# Fitting a helical minibinder to a Rha family transcriptional regulator

The site on this Rha family transcriptional regulator posed a problem of mixed chemistry. Tryptophan and leucine side chains lay among arginines, glutamates and polar loops, so a binder had to cover nonpolar surface while accommodating charges of both signs. The starting design, a 70-residue minibinder, approached it with helices 1 and 3.

Target sequence: MNQVKLAIWSTAHEYKDGKNGAFRELSALMGMSEQVMRNKACPTSENSYFSPDQLLNLQNIADDYRINNAMRLAEKRAGATERGVTESLLHITSELGSMAHIISEAEADNKYTEREKSDCISQLNRIEKACEHLKLAIHQQEAGKLVRAV

Starting binder sequence: SEEEDLKEIDQDIEEAKQLIPQLFDEDDKDFRELKRMLERAESTKDFEEKQDLLKELMKKIVYDYEKKNQ

Computed backbone of the complex, before any changes:
Amino acid sequence: MNQVKLAIWSTAHEYKDGKNGAFRELSALMGMSEQVMRNKACPTSENSYFSPDQLLNLQNIADDYRINNAMRLAEKRAGATERGVTESLLHITSELGSMAHIISEAEADNKYTEREKSDCISQLNRIEKACEHLKLAIHQQEAGKLVRAV
Amino acid sequence: SEEEDLKEIDQDIEEAKQLIPQLFDEDDKDFRELKRMLERAESTKDFEEKQDLLKELMKKIVYDYEKKNQ
């Protein structure tokens, strides 16, 4: 059982706090019978699941994106980091400095060009990746390694 | 209708009953607490109270599992 399946299950059943008739309403908005909806949301069902488009629709209707968050947390990164915790933190700080520079240039004329918007988004993606590296570095501290010589 | 609501509650109870042993070991303290909550929801006769207990149980299942797998 994985956390993505539980995220799907809880999103469907917590719609409008699970009040009377909420699941019927959600099913109708999704264009499904209640039984089809229940089968697709059930974590123990092996032969019934939502398509990617249906998962997006479910989250939009519920205004709750825990399914996307569960997928992001489960995402595996290629190449485990060899950086230590301190180095990974400094990397994040460096990427934030780059973001500040990009924003400063974009706001100089009080308008964002399409290139400037793209640069901001790309830099945010780099910051996100740097944060994932720090998480990996922290996890590696408890990987059963012998005490390192200082 | 009330008949549809009862059917939904019974289906939710059955899903929770099947799910708990797949997520938790029988000697886990979370397993025992979740089973007690399930049994209370099953035995409660007041419709509105039964639904509230079931909703609380479903949220607890998710919370306990996420905490276990941080």
């Amino acid at each position: 059982m994985n956390q993505v399946k539980l995220a799907i299950w809880s999103t469907a059943h917590e719609y409008k706090d699970g009040k009377n008739g909420a699941f019927r309403e959600l099913s109708a908005l999704m264009g499904m019978s209640e039984q089809v909806m229940r089968n697709k949301a059930c974590p123990t069902s092996e032969n019934s699941y939502f398509s990617p488009d249906q998962l997006l629709n479910l989250q939009n209707i519920a205004d709750d994106y825990r399914i996307n968050n569960a997928m992001r947390l489960a995402e595996k990164r290629a190449g485990a980091t060899e950086r230590g915790v301190t180095e990974s933190l400094l990397h994040i700080t460096s990427e934030l400095g780059s973001m500040a520079h990009i924003i400063s240039e974009a706001e100089a004329d009080n308008k964002y060009t399409e290139r400037e918007k793209s640069d901001c988004i790309s830099q945010l993606n780099r910051i996100e990746k740097a944060c994932e590296h720090l998480k990996l570095a922290i996890h590696q501290q408890e990987a059963g390694k012998l005490v390192r010589a200082v | 209708s009330e008949e549809e609501d009862l059917k939904e509650i019974d289906q939710d109870i059955e899903e929770a009953k099947q799910l708990i042993p797949q997520l938790f070991d029988e000697d886990d303290k979370d397993f025992r607490e979740l089973k007690r909550m399930l049994e209370r929801a099953e035995s409660t006769k007041d419709f509105e109270e039964k639904q509230d207990l079931l909703k609380e149980l479903m949220k607890k299942i998710v919370y306990d599992y996420e905490k276990k797998n941080q």

All structures and outcomes here came from computational prediction, not measurement, and real binding may differ. Each trial was compared with the baseline, the best design up to that point.

## Trial 1: Q70N

Q70N was predicted to leave binding about the same. Gln70, at the binder's C-terminus, had no persistent target contact, while the shorter Asn hydrogen-bonded to target Arg77. A bond from a chain end, probably mobile and exposed to water, may be worth little. The baseline stayed.

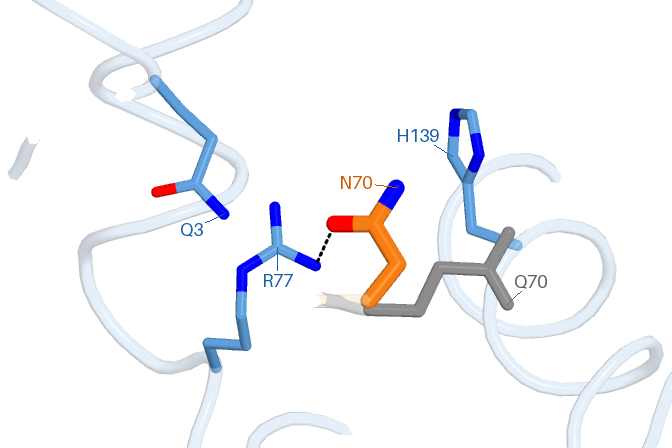
Q70N near target Gln3, Arg77 and His139, with the old binder laid onto the new pose, the old side chain gray, the new one orange and target residues blue. Here and below, any dashes link polar atoms that lie close in one sampled model; a bond that most other predictions lack is treated as absent in the text.

## Trial 2: K17E/M58R

With K17E/M58R applied, predicted binding was enhanced. Position 17 in helix 1 made no lasting contact as Lys or Glu. In helix 3, Arg58 lay against target Trp9 and His13 as Met had, and its flat, charged tip may suit those rings. Binder Glu4 gained contact with target Arg24, while binder Glu15, Lys55 and Lys59 each lost an interaction. Neither edit could take sole credit, and both entered the baseline.

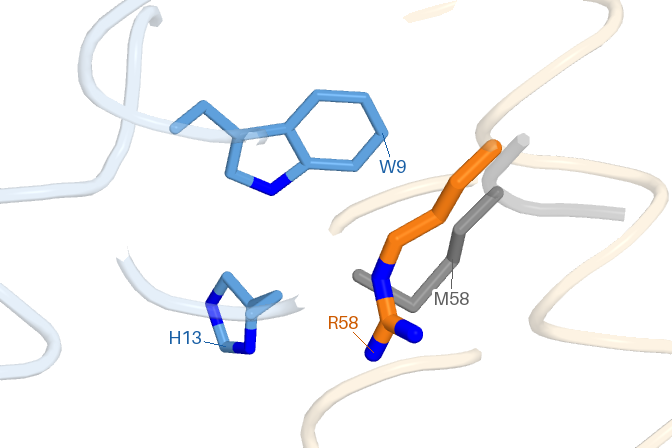
M58R beside target Trp9 and His13.

## Trial 3: R58N

Set against R58N, the baseline remained the better predicted binder. Asn58 still touched target Trp9 but no longer reached His13. Binder Ile61 also lost its contact with Trp9, although Val62 gained one with target Leu6. Position 58 appeared to need a side chain long enough to span both rings, so Arg stayed.

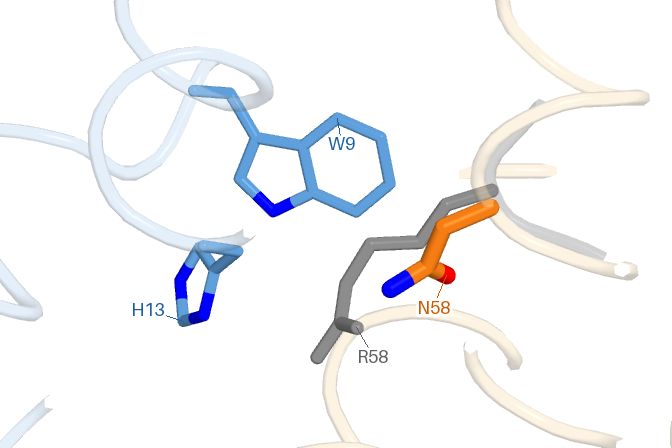
R58N beside target Trp9 and His13.

## Trial 4: Q70N

Swapping in Q70N, now on the updated baseline, gave an equally good predicted binder. The terminal Asn again formed a hydrogen bond to target Arg77 that Gln lacked, again without evident benefit. Gln70 was retained.

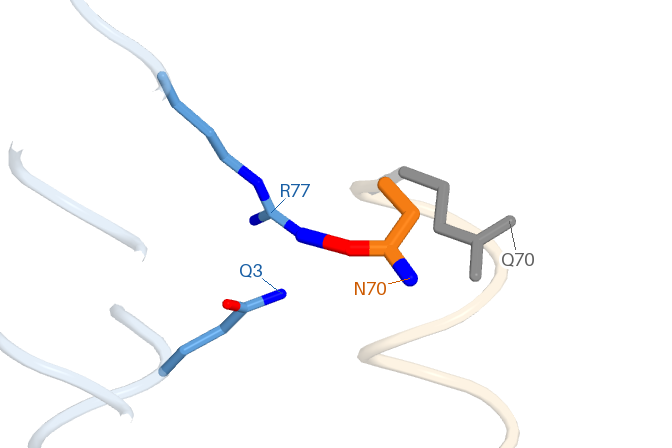
Q70N near target Gln3 and Arg77.

## Trial 5: E8D/K59R

The predicted call on E8D/K59R was no real change in binding. In helix 1, Asp8 kept the salt bridge to target Arg24 and gained a backbone hydrogen bond with Arg38, but stopped packing against Arg24 and remained near the like-charged Glu34. In helix 3, Arg59 formed a salt bridge with target Glu14, which Lys had only grazed. Exposed ion pairs compete with water, which may explain why they added so little. Neither edit was kept.

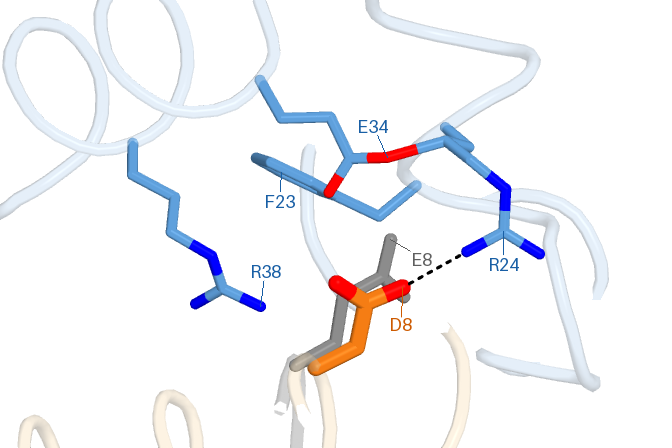
E8D among target Phe23, Arg24, Glu34 and Arg38.

## Trial 6: E8P

With E8P applied, modelled binding was maintained. Pro8 only brushed target Arg38, giving up both the attraction to Arg24 and the repulsion from Glu34, which may have offset each other. Binder Gln11 lost its hold on Arg38, while Arg58 gained a hydrogen bond to target His13. Proline usually disrupts helices, so this tolerance was notable, but the baseline stayed.

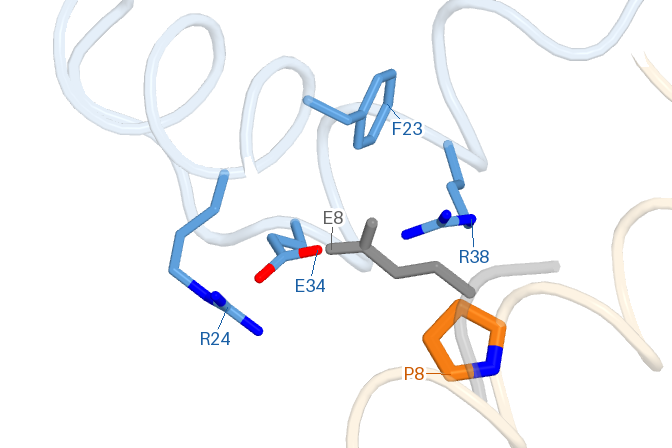
E8P among target Phe23, Arg24, Glu34 and Arg38.

## Trial 7: Q11I

Q11I matched the baseline in predicted binding. Gln11 in helix 1 had hydrogen-bonded to target Gln35 and Arg38, whereas nonpolar Ile made only glancing contact with Arg38. Binder Glu8 switched its salt bridge from Arg24 to Arg38, and Glu15 and Arg58 gained hydrogen bonds to target Trp9 and His13, respectively. These shifts may have compensated. The edit was not carried forward.

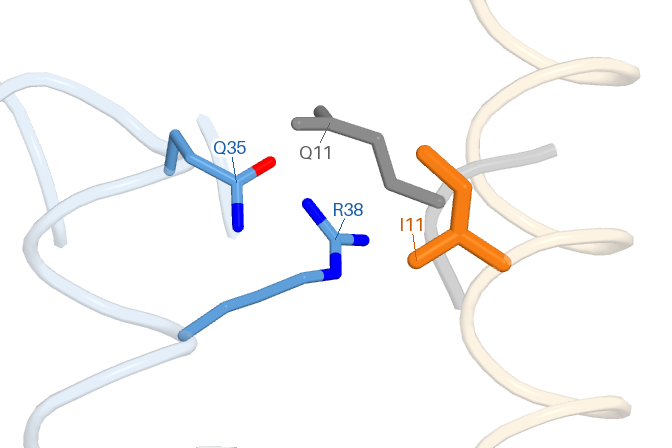
Q11I beside target Gln35 and Arg38.

## Trial 8: Q18K/Q22K

Swapping in Q18K/Q22K made a stronger predicted binder. Both positions lay late in helix 1, near the target loop bearing Thr44. Lys22 rested against Thr44 as Gln had, and Lys18 just reached it where Gln had made no stable contact. These small differences did not explain the gain, though added positive charge might have helped an acidic helix. The pair joined the baseline.

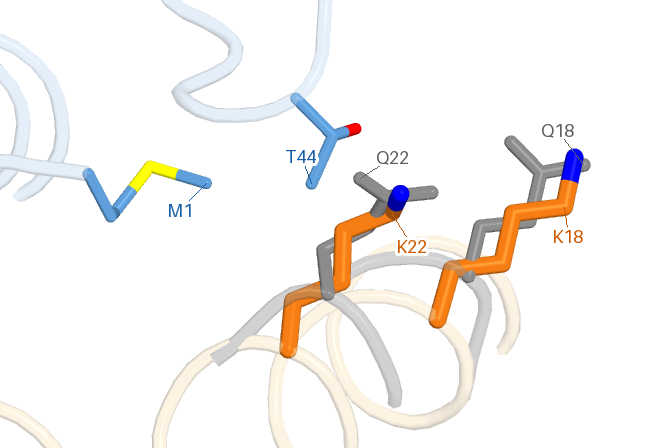
Q18K/Q22K near target Met1 and Thr44.

## Trial 9: L19A

For L19A, the predicted call was enhanced binding. Leu19 in helix 1 had packed against target Met1, Trp9, Pro43 and Thr44, while Ala only skimmed Trp9 and Thr44. However, binder Glu15 regained its hydrogen bond to Trp9, and Val62 settled against target Leu6. Removing bulk may have let both helices seat better, outweighing the lost contacts. Ala19 was kept.

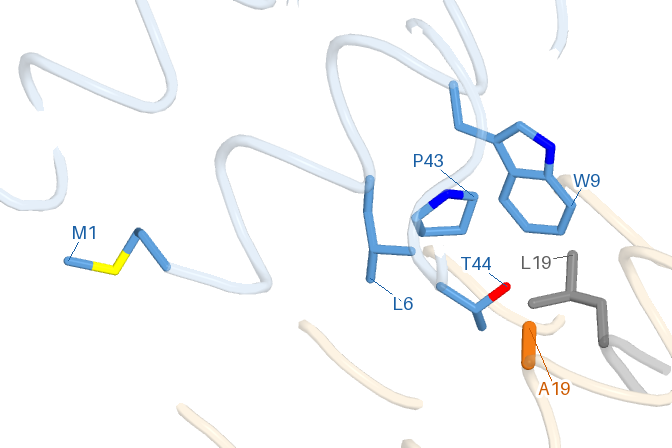
L19A among target Met1, Leu6, Trp9, Pro43 and Thr44.

## Trial 10: A16F/E66N

With A16F/E66N applied, binding was expected to improve. Ala16 in helix 1 had scarcely reached target Trp9, but Phe packed against it, offering an aromatic partner for the indole. In helix 3, Asn66 lightly touched target Gln3 and Leu6, where Glu had no regular contact. Binder Glu4 also came near the like-charged target Glu34. The new ring was a plausible source of the gain, but the edits were not separated, and both were carried forward.

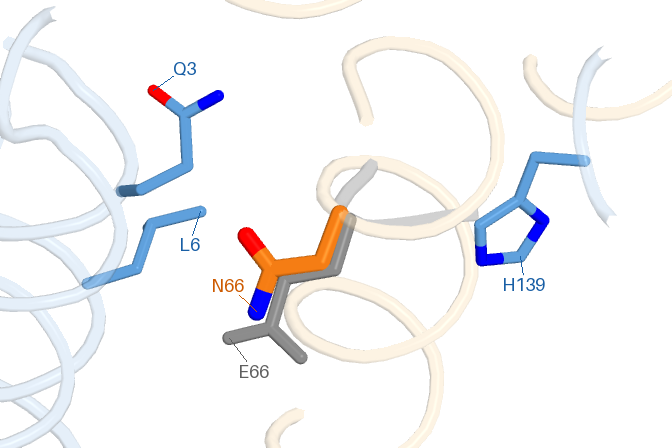
E66N near target Gln3, Leu6 and His139.

## Trial 11: Q70S

Q70S drew level with the baseline as a predicted binder. The terminal Gln had grazed target His139, and the smaller Ser grazed both His139 and Ala143. As with Asn, the chain end seemed too peripheral to matter. The baseline was unchanged.

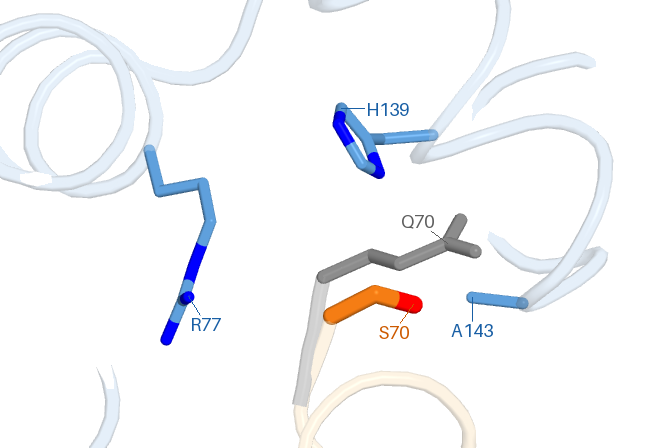
Q70S near target Arg77, His139 and Ala143.

## Trial 12: F16K

Swapping in F16K left a far weaker predicted binder. Lys16 still lay against target Trp9, so contact alone was not enough. A flexible chain ending in a charge was probably a poor substitute for a ring in this partly enclosed spot. Binder Glu4 and Asp5 also lost their packing against target Arg24 and Asn20, respectively. Phe16 stayed.

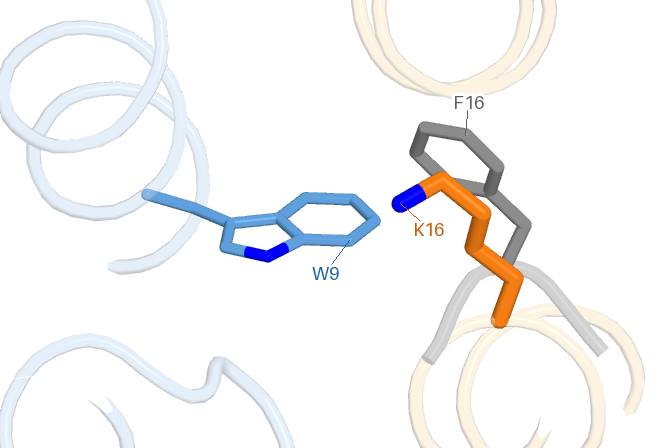
F16K beside target Trp9.

## Trial 13: K59R

Taken alone, K59R was predicted to do essentially nothing to binding. Arg59 in helix 3 again turned a faint contact with target Glu14 into a salt bridge. With no accompanying edit to mask a benefit, this supported the idea that the ion pair contributed little. Lys59 remained.

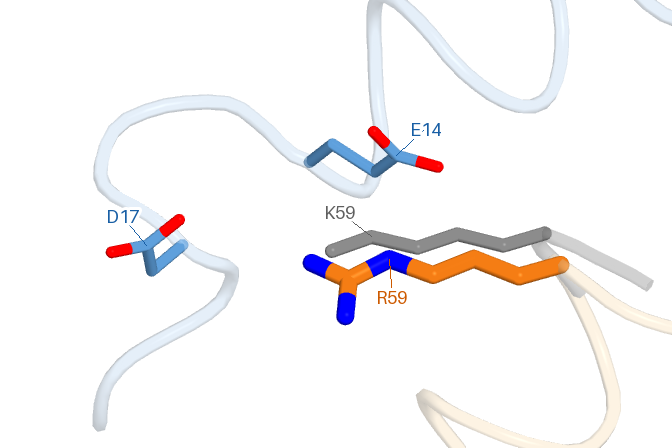
K59R near target Glu14 and Asp17.

## Trial 14: I61Q

With I61Q applied, predicted binding was greatly reduced. Ile61 in helix 3 had packed against target Trp9. The variant could not be placed reliably on the target, so its contacts were unknown. A polar amide may have disturbed the nonpolar surface facing Trp9, the binder's own core, or both. Ile61 was retained.

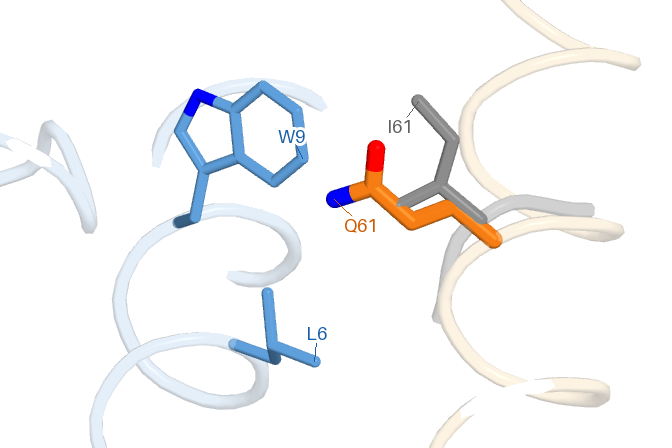
I61Q near target Leu6 and Trp9, with the variant laid onto the earlier design's pose.

## Trial 15: K35M

K35M was on a par with the baseline in modelled binding. Position 35 sat in helix 2, away from the interface, and neither Lys nor Met engaged the target. Binder Glu4 moved away from target Glu34 without apparent benefit. The edit was not adopted.

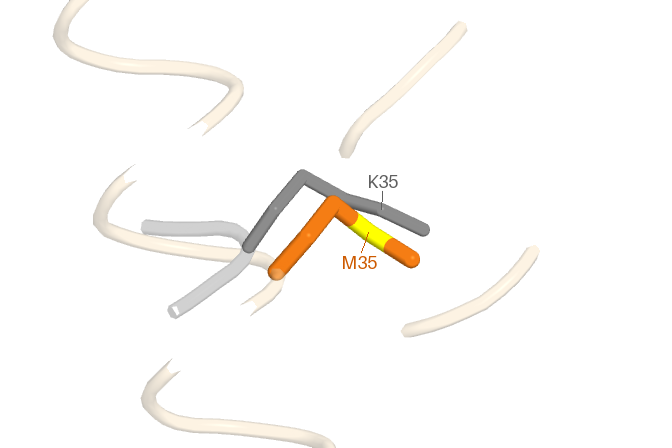
K35M, with no target residue close enough to be drawn.

## Trial 16: Q11N/D12L

Swapping in Q11N/D12L gave a much weaker predicted binder. In helix 1, Asn11 still lay against target Arg38 but lost the hydrogen bonds to it and to Gln35. Leu12 could not form the salt bridge that Asp had made with Arg38, and only brushed target His13. Binder Glu8 also lost its bridge to target Arg24. Since Q11I had been tolerated, losing Asp12 was the likelier cause, though this was not isolated. The baseline held.

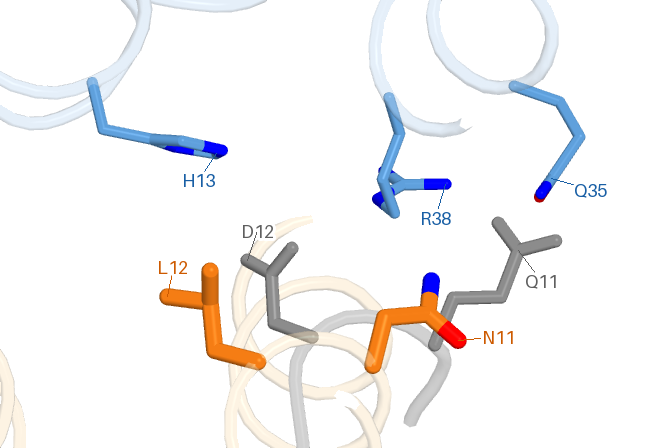
Q11N/D12L among target His13, Gln35 and Arg38.

## Trial 17: E15I/K59Y

The predicted call on E15I/K59Y was sharply reduced binding. Glu15 in helix 1 had linked both parts of the site, hydrogen-bonding to target Trp9 and forming a salt bridge with Arg38. Ile packed against Trp9 and Cys42 but could make neither polar interaction. Tyr59 lost only a faint contact with target Glu14. The missing carboxylate seemed the more probable cause, although a cost from Tyr could not be excluded. Neither edit was kept.

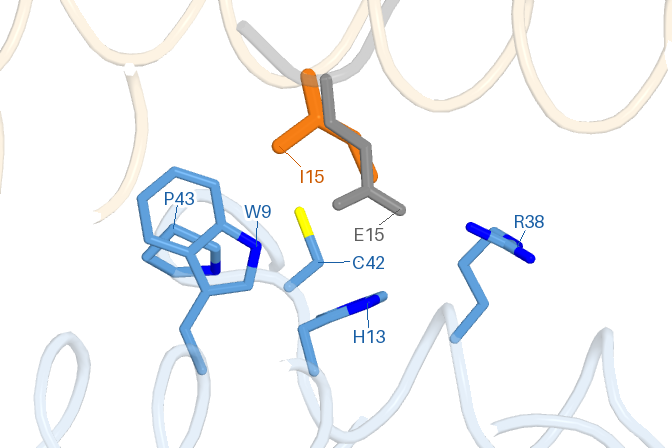
E15I among target Trp9, His13, Arg38, Cys42 and Pro43.

## Trial 18: E8D

With E8D applied alone, predicted binding held steady. This time the shorter Asp8 lost the salt bridge to target Arg24 while staying near Glu34. Binder Asp5 lost its bridge to Arg24 too, and Asn69 gained a backbone hydrogen bond with target Arg77. As in the proline trial, pairing with Arg24 appeared negotiable. Glu8 stayed.

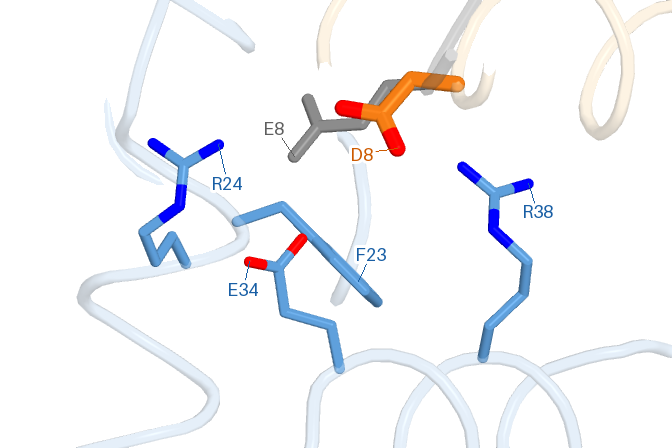
E8D among target Phe23, Arg24, Glu34 and Arg38.

## Trial 19: Q11D/D12A

Against Q11D/D12A, the baseline was by far the better predicted binder. Asp11 packed against target Arg38 without the hydrogen bonds Gln had made, and Ala12 lost the salt bridge to it. Moving the acid one position along helix 1 thus did not restore the pairing, and new packing by binder Glu15, Phe47 and Tyr63 did not make up the difference. This again implicated Asp12, though position 11 had changed too. The edits were dropped.

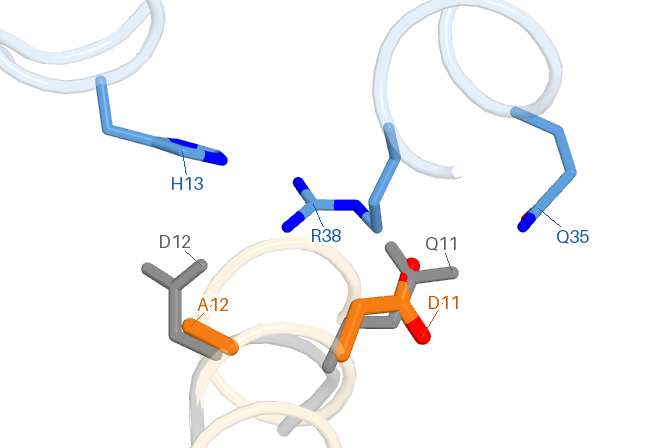
Q11D/D12A among target His13, Gln35 and Arg38.

## The final design

The best design was the one from trial 10, carrying A16F/K17E/Q18K/L19A/Q22K/M58R/E66N. It was predicted to bind far better than the start, and its interface was modelled with confidence.

Final binder sequence: SEEEDLKEIDQDIEEFEKAIPKLFDEDDKDFRELKRMLERAESTKDFEEKQDLLKELRKKIVYDYNKKNQ

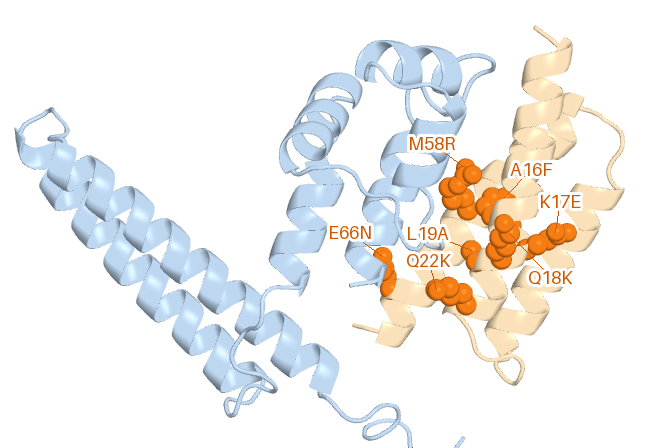
The whole final complex, with the target pale blue, the binder pale orange and side chains that differ from the start as orange spheres.

## What this target wants from a binder

The predictions favored a close fit around target Trp9: an aromatic ring at binder position 16, a nonpolar side chain such as Ile at 61, and a long one such as Arg at 58 that also reached target His13. At 19, small Ala was preferred to Leu despite making less contact. Binder Val62 and Tyr65 covered neighboring target Leu6, but were never varied.

They also favored acids at binder positions 12 and 15 facing target Arg38, with Glu15 additionally hydrogen-bonding to Trp9, although this evidence came from paired edits. Lys18 and Lys22 near target Thr44 were favored as a pair, for unclear reasons.

The changes to avoid were Lys at 16, Gln at 61, a short side chain at 58, and loss of either acid facing Arg38. Binder positions 8, 35 and 70 tolerated the substitutions tried, as did 11 with Ile and 59 with Arg. Extra polar contacts at the rim brought no predicted gain, so the predictions favored attention to Trp9 and Arg38 first.